# Editing a nanobody against RelE1

The target is the putative toxin RelE1 from Euryarchaeota.

Target sequence: MGEVYRVIVDKNIVKKAKKHLKPAQRKKLAEFIDTLKTNPYPKPPYDLKPVKGEKTEKTNTYRFRIGDYRVFYTVYWNEKVIVVTDLKPRETAYKR

Starting nanobody, numbered sequentially along the chain: QVQLVESGGGLVQAGGSLRLSCAASGFTFIGGFSHWYRQAPGKEREWVAAISKGGSGTHYADSVKGRFTISRDNAKNTVYLQMNSLKPEDTAVYYCNVLGRRRGEPVYDYWGQGTQVTVSA

Structure prediction before any mutation:
Amino acid sequence: MGEVYRVIVDKNIVKKAKKHLKPAQRKKLAEFIDTLKTNPYPKPPYDLKPVKGEKTEKTNTYRFRIGDYRVFYTVYWNEKVIVVTDLKPRETAYKR
Amino acid sequence: QVQLVESGGGLVQAGGSLRLSCAASGFTFIGGFSHWYRQAPGKEREWVAAISKGGSGTHYADSVKGRFTISRDNAKNTVYLQMNSLKPEDTAVYYCNVLGRRRGEPVYDYWGQGTQVTVSA
């Protein structure tokens, strides 16, 4: 039996994606979120990194880079839940 | 086998507060990530808040952040949603959802029947 994760996405993240991401990027995000249901840390082509220092309640937080934005999500390994928490500009240079 | 019963809904004026409860019964083991969802007439059900098994991981939809607080009392098998500064837009049926697994078993997805919250202008 494969592990299946419940993926929770705030409706406001979908709104932000429509506002800020190009159609191809939105499609890639949707595919990524669907992939999380069975694979909380998928391989390339997804640009993923763990967030440093985030280890409470047997959890990990990751960031998925997409264009000039990052999507953050937290995996609760024991509960098999993933919460997609934010869509933010990249740290280095959200100019203008 | 497993029942989740929401309570605490009702009619309240805008700016008011309500506290919802979700009591679990019939469980031999409870220890799941718990959620509140809501559904307004003619709209899709939307996620509102979540709390981890241990209670330290809490998450909120942007629309309720700063106004709602999720908490749990594991000794009472109960999850709460404290709703402050209520707006007419918060009018919905609120559903409790618990994801849980006993050792060696699949994750089970349990839902309550819902409690109506109506916020008048």

All structures and binding outcomes here come from computed models of the complex, and none has been measured.

## Step 1: Gly57Ile

Q: The binder's Gly57, in CDR2, only grazes the target's Glu57 and Tyr76. Is the Gly57Ile variant predicted to bind worse than the starting design?

A: Yes, far worse. No reliable complex emerges, so there are no new contacts to explain the loss. The starting sequence remains the working design.

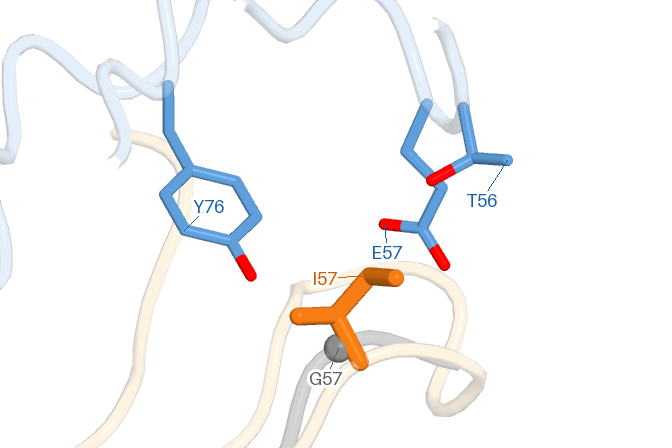
Gly57Ile is laid onto the earlier pose near target Thr56, Glu57 and Tyr76, with the old side chain gray, the new one orange and target residues blue. In every panel, a dashed line is a polar contact in that particular model; the text goes by what most predictions agree on, which may be fewer bonds.

## Step 2: Leu99Phe + Pro106Asn

Q: In the binder's CDR3, Leu99 rests against target Arg6, while Pro106 has no lasting contact. Is complex formation predicted to be favored or disfavored by Leu99Phe + Pro106Asn?

A: Favored, and both edits enter the working design. Phe99 keeps the contact with Arg6 and also reaches target Val81, while Asn106 makes no consistent contact. A broad aromatic ring may suit these two strand residues, though this step cannot divide the credit between the edits.

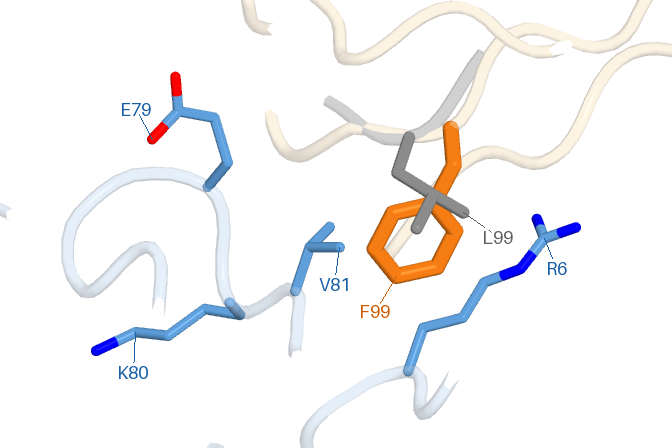
Leu99Phe is shown with target Arg6, Glu79, Lys80 and Val81.

## Step 3: Phe33Glu + Phe99Tyr

Q: The binder's Phe33, in CDR1, lies against target Tyr76, Glu79, Val81 and Val83, and its Phe99 covers Arg6 and Val81. Would Phe33Glu + Phe99Tyr be expected to raise or lower binding relative to the working design?

A: Lower it sharply, with no dependable binding mode, so neither edit stays. Glu33 would bring negative charge to a largely nonpolar patch beside an acidic residue, and Tyr99 adds a hydroxyl that may lack a partner. Either could be responsible.

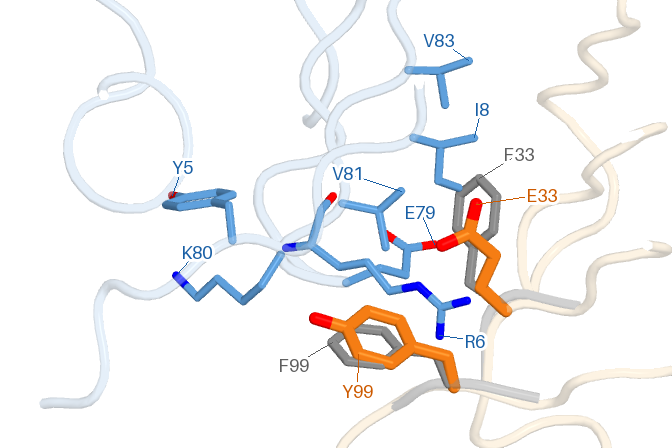
Phe33Glu + Phe99Tyr is laid onto the earlier pose near target Arg6, Ile8, Glu79, Val81 and Val83.

## Step 4: Phe33Val + Asn97Asp

Q: Binder Phe33 covers target Tyr76, Glu79, Val81 and Val83, while Asn97, in CDR3, hydrogen-bonds to target Arg6. Does Phe33Val + Asn97Asp improve or worsen predicted binding?

A: It worsens it greatly. The complex cannot be modelled with confidence, and the pair is dropped. Valine may be too short to span the patch, or aspartate may be a poor substitute for the neutral amide, despite the positive charge nearby.

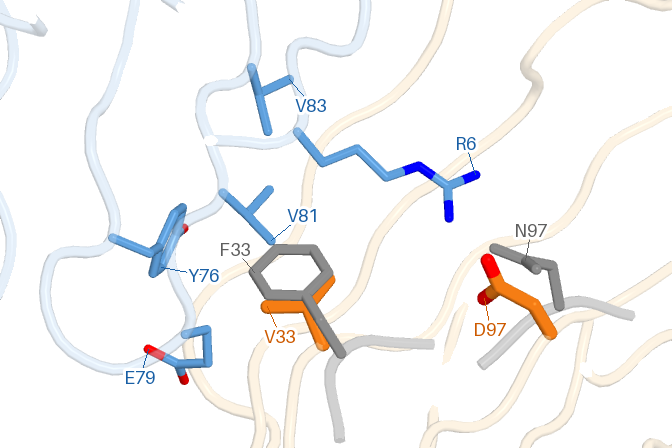
Phe33Val + Asn97Asp is laid onto the earlier pose near target Arg6, Tyr76, Glu79, Val81 and Val83.

## Step 5: Phe33Met

Q: Binder Phe33 still meets target Tyr76, Glu79, Val81 and Val83. What does Phe33Met do to predicted binding?

A: It strengthens it, and Met33 joins the working design. Methionine touches Tyr76, Glu79 and Val81 but gives up Val83, so extra contact is not the explanation. A long, flexible, nonpolar side chain may settle onto this surface more easily than a rigid ring.

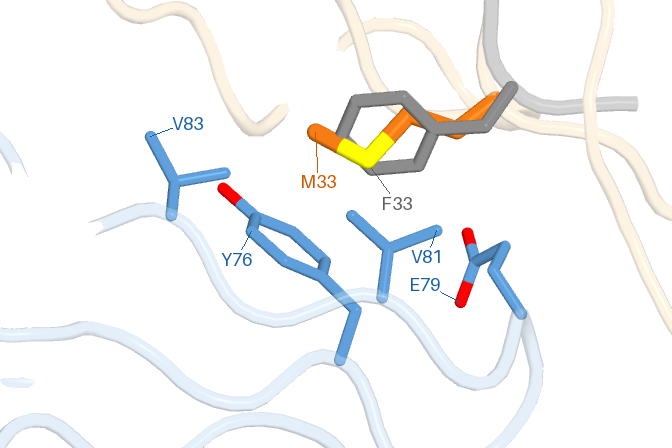
Phe33Met is shown with target Tyr76, Glu79, Val81 and Val83.

## Step 6: Asn97Glu

Q: Binder Asn97 makes a hydrogen bond to target Arg6. What is the computed verdict on Asn97Glu: tighter, looser or the same binding?

A: Much looser, with no credible docked structure, so Asn97 stays. Glutamate might seem a natural partner for arginine, but binder Asp109 already pairs with Arg6. A second acid may be costly to bury here, which would also fit the Asp97 variant in step 4.

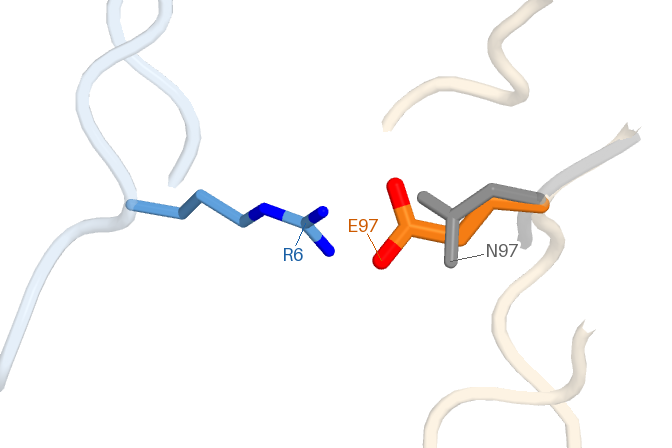
Asn97Glu is laid onto the earlier pose beside target Arg6.

## Step 7: Gly31Lys + Gly57Ile

Q: The binder's Gly31, in CDR1, just brushes target Glu79, and its Gly57 just brushes Tyr76. Is the Gly31Lys + Gly57Ile variant predicted to bind worse than the working design?

A: No, it is better, and both edits are kept. Ile57 lies against target Glu54 and Glu57, plausibly along their carbon stems. Lys31 finds no regular partner, though it might complement the acidic residues from a distance, and binder Met33 loses touch with Glu79.

Gly57Ile alone fared badly in step 1. Its effect therefore seems to depend on Lys31, on the edits adopted in between, or on both.

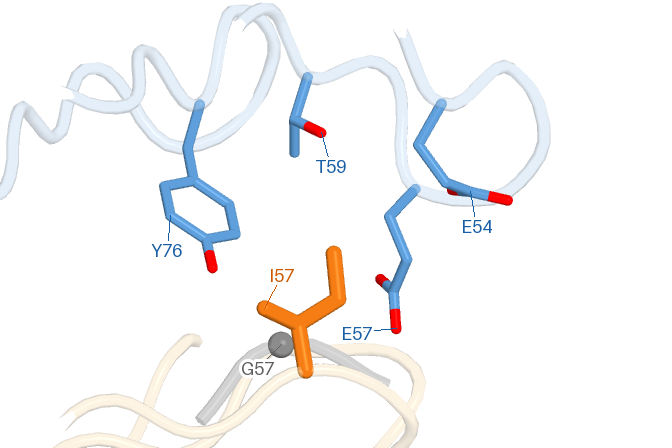
Gly57Ile is shown with target Glu54, Glu57, Thr59 and Tyr76.

## Step 8: Ser52Asn + Asn97Trp

Q: Binder Ser52, in CDR2, hydrogen-bonds to target Glu57 and sits against Tyr76, while Asn97 hydrogen-bonds to Arg6. In the model, is complex formation favored or disfavored by Ser52Asn + Asn97Trp?

A: Strongly disfavored. No trustworthy arrangement is found, and both edits are discarded. Each enlarges a small polar residue, tryptophan drastically, so crowding at either site is a plausible cause.

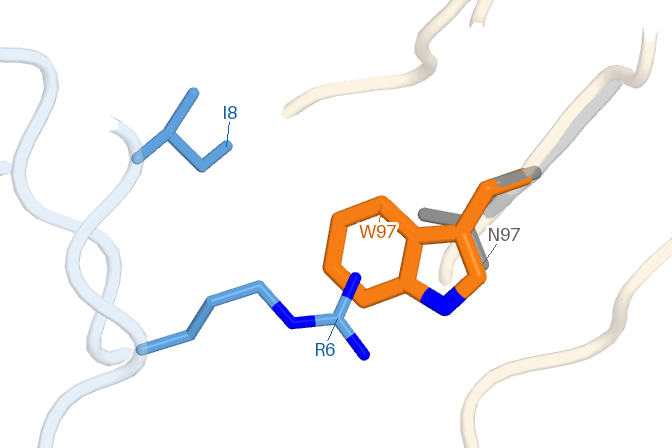
Asn97Trp is laid onto the earlier pose near target Arg6 and Ile8.

## Step 9: Arg101Thr + Asp109Asn

Q: The binder's CDR3 makes two salt bridges, from Arg101 to target Glu3 and from Asp109 to target Arg6. Would Arg101Thr + Asp109Asn be expected to raise or lower binding?

A: Lower it a great deal. The variant finds no convincing position on the target and is set aside. Neutral side chains cannot form either salt bridge, which probably deprives CDR3 of its anchors, though the two losses cannot be weighed separately.

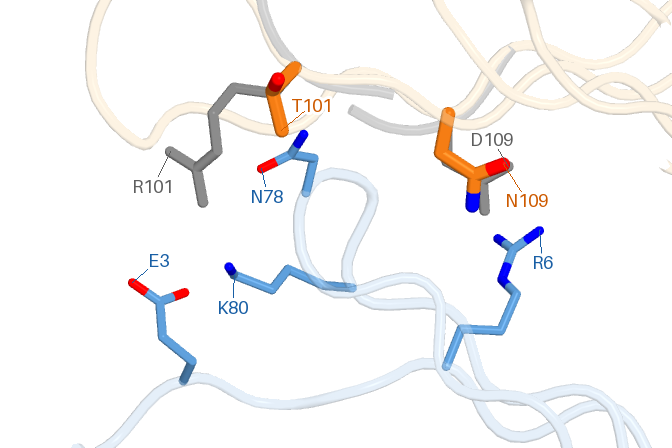
Arg101Thr + Asp109Asn is laid onto the earlier pose near target Glu3, Arg6, Asn78 and Lys80.

## Step 10: Ile57Phe + Phe99His

Q: Binder Ile57 rests on target Glu54 and Glu57, and Phe99 on Arg6 and Val81. Does Ile57Phe + Phe99His improve or worsen predicted binding?

A: It worsens it severely, leaving no reliable complex, and the working design stands. Histidine is smaller and more polar than phenylalanine and may cover Val81 poorly. The bulky ring at binder position 57 could also be at fault.

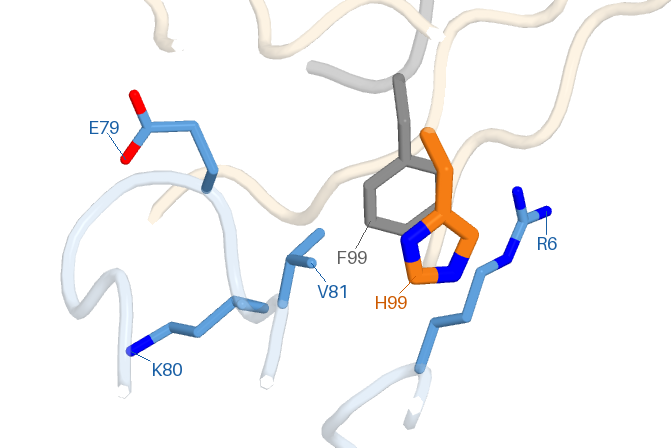
Phe99His is shown with target Arg6, Glu79, Lys80 and Val81.

## Step 11: Gly54Phe + Ile57Leu

Q: In CDR2, the backbone of binder Gly54 hydrogen-bonds to target Glu57, and Ile57 contacts target Glu54 and Glu57. What does Gly54Phe + Ile57Leu do to predicted binding?

A: Nothing notable. It holds about steady, and the edits are not adopted. Phe54 retains the backbone bond and leans on target Thr56 and Glu57. Leu57 keeps isoleucine's partners and adds target Thr59 and Tyr76, while binder Ser52 lies closer against Glu57. The loop appears to tolerate this pair, but the added contact brings no evident gain.

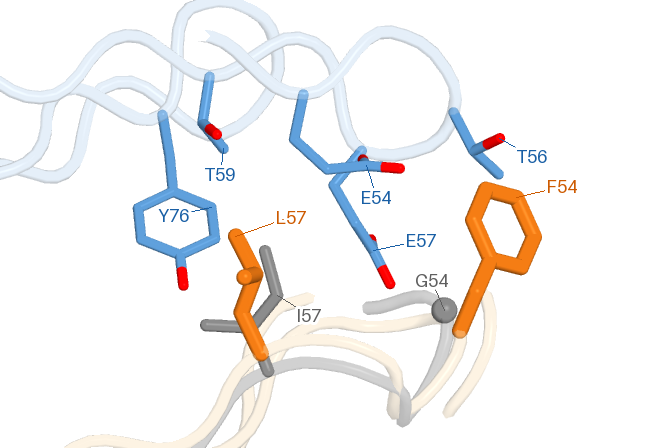
Gly54Phe + Ile57Leu is shown with target Glu54, Thr56, Glu57, Thr59 and Tyr76.

## Step 12: His35Asn + Ile57Pro

Q: Binder His35, in CDR1, sits against target Ile8, and Ile57 against target Glu54 and Glu57. Is the computed binding of His35Asn + Ile57Pro tighter, looser or the same?

A: Looser, so neither edit is kept. Asn35 hardly reaches Ile8, and Pro57 shifts to target Thr59 and Tyr76. Binder Ser52, Gly54 and Gly55 lose their hydrogen bonds to target Glu57, and new contacts with target Glu79 and Thr85 apparently do not compensate. Proline may reshape CDR2, although the thinner cover on Ile8 could matter too.

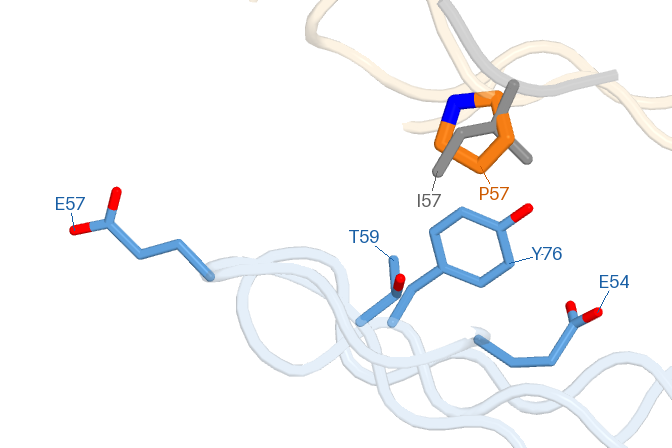
Ile57Pro is shown with target Glu54, Glu57, Thr59 and Tyr76.

## Step 13: Ser52Arg + Arg101Asn

Q: Binder Ser52 hydrogen-bonds to target Glu57 and touches Tyr76, while Arg101 pairs with target Glu3. Is the Ser52Arg + Arg101Asn variant predicted to bind worse than the working design?

A: Yes, far worse, and it is dropped. Arg52 forms salt bridges with target Glu57 and Glu79, but binder Gly54, Gly55 and Ser56 all lose their backbone bonds to Glu57. Asn101 leaves Glu3 and only skims target Asn78, Glu79 and Lys80. The new charge pairs probably cannot repay the damage in both loops.

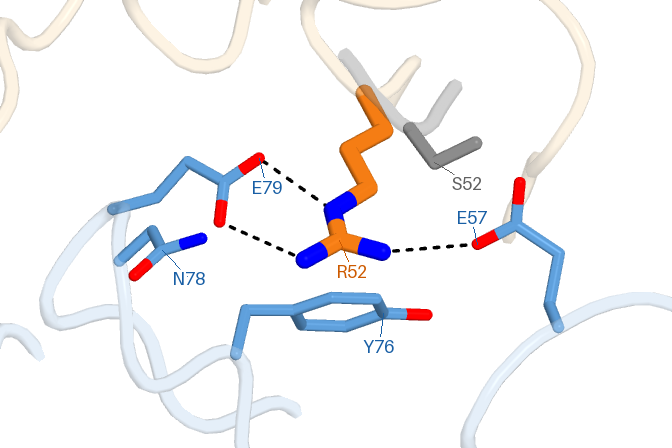
Ser52Arg is shown with target Glu57, Tyr76, Asn78 and Glu79.

## Step 14: Arg101Tyr

Q: Binder Arg101 forms a salt bridge with Glu3, in a target loop. Is complex formation expected to be favored or disfavored by Arg101Tyr?

A: Heavily disfavored, so Arg101 remains. Tyr101 lies against target Lys80 and makes a backbone-to-backbone hydrogen bond with Glu79, but the salt bridge is gone. Binder Asp62 also ends up near the like-charged target Asp10 and Asp86. This single edit suggests that the positive charge matters, consistent with steps 9 and 13.

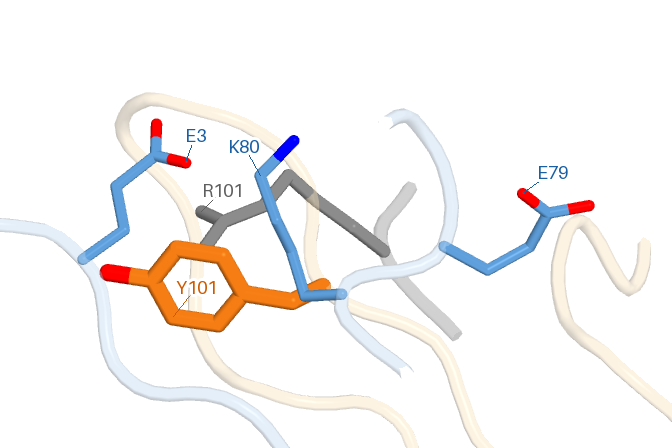
Arg101Tyr is shown with target Glu3, Glu79 and Lys80, with the old binder laid onto the new pose.

## Step 15: Ser52Thr

Q: Binder Ser52 sits beside target Tyr76 and hydrogen-bonds to Glu57. Would Ser52Thr be expected to raise or lower binding?

A: Lower it substantially, so serine stays. Thr52 keeps both interactions and presses against Glu57, while binder Met33 gains contact with target Glu79 and Ile57 with Tyr76. These contacts do not explain the drop. The extra methyl group may strain a tight site, in keeping with the larger replacements in steps 8 and 13.

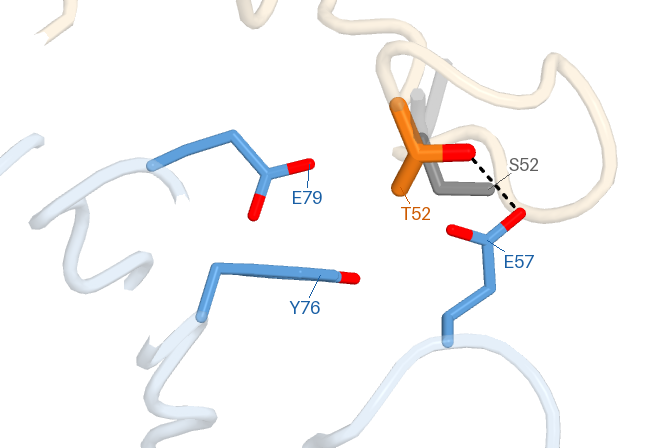
Ser52Thr is shown with target Glu57, Tyr76 and Glu79.

## Step 16: Phe99Gly + Asp109Glu

Q: Binder Phe99 covers target Arg6 and Val81, and Asp109 forms a salt bridge with Arg6. Does Phe99Gly + Asp109Glu improve or worsen predicted binding?

A: It worsens it markedly, and both edits are rejected. Glu109 preserves the salt bridge and lies along Arg6, but Gly99 has no stable contact. Elsewhere, binder Glu46 loses its salt bridge to target Lys11, and Ser56 its backbone bond to Glu57. Losing the ring is a likely cause, though the longer acid may contribute.

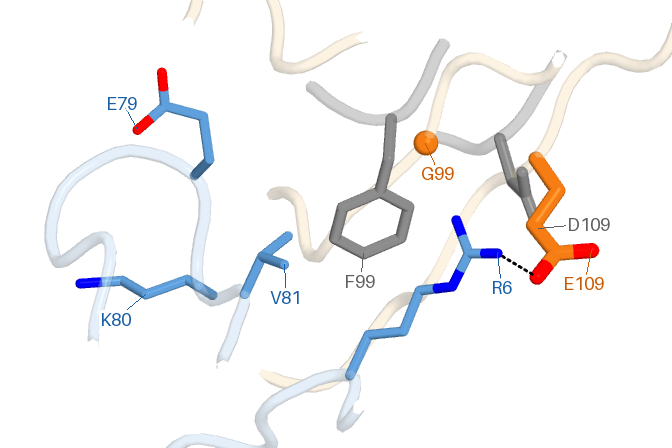
Phe99Gly + Asp109Glu is shown with target Arg6, Glu79, Lys80 and Val81.

## Step 17: Phe99Leu

Q: Binder Phe99 rests on target Arg6 and Val81, and Phe99Leu restores the starting residue. Is the computed binding tighter, looser or the same?

A: Much looser, with no dependable complex, so Phe99 is retained. This edit isolates the phenylalanine and supports a role for it in step 2. Leucine reaches only Arg6 in the starting design, so the working design probably relies on the ring spanning both target residues.

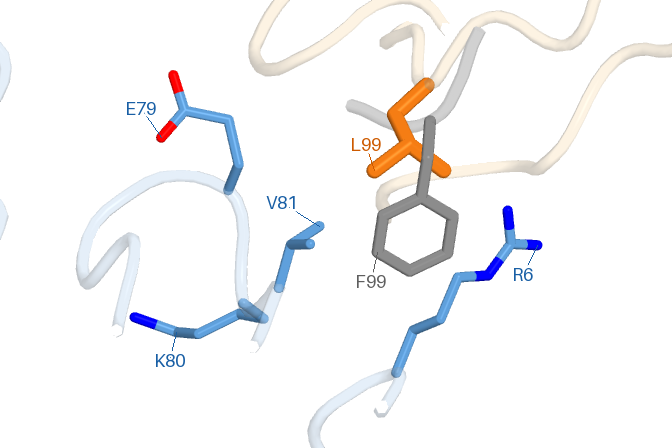
Phe99Leu is laid onto the earlier pose near target Arg6, Glu79, Lys80 and Val81.

## The resulting design

The best design overall is the one from step 7, carrying Gly31Lys + Phe33Met + Gly57Ile + Leu99Phe + Pro106Asn. It is predicted to bind far better than the start, and its interface is modelled with confidence.

Final sequence: QVQLVESGGGLVQAGGSLRLSCAASGFTFIKGMSHWYRQAPGKEREWVAAISKGGSITHYADSVKGRFTISRDNAKNTVYLQMNSLKPEDTAVYYCNVFGRRRGENVYDYWGQGTQVTVSA

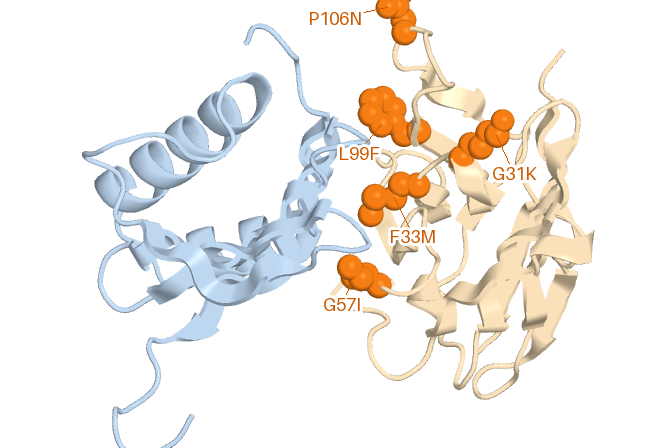
The whole final complex shows the target in pale blue and the binder in pale orange, with side chains that differ from the start as orange spheres.

## What this target wants from a binder

The predictions favor nonpolar cover over the target's strands. Binder position 33 does best with a flexible methionine on target Tyr76 and Val81, and position 99 with phenylalanine across Arg6 and Val81. Binder His35, Trp47 and His59 extend this cover over target Ile8, Thr74, Val83 and Thr85.

They also favor specific polar partners. Target Arg6 takes a neutral amide at binder position 97 and an acid at 109, while target Glu3 takes arginine at 101. Target Glu57 is held by binder Ser52 and the backbone of residues 54 to 56, with isoleucine alongside at 57, or leucine when paired with Phe54. In the framework, Glu46, Asp62 and Lys65 meet target Lys11, Asn12 and Asp86 respectively, though no step edits them.

The models argue against enlarging Ser52, placing an acid at 97, neutralizing Arg101, or making Phe99 smaller or more polar. Proline or phenylalanine at 57, and glutamate or valine at 33, are also suspect, but appear only in paired edits. Extra contacts alone do not reliably improve predicted binding, and an edit's value can change with the sequence around it.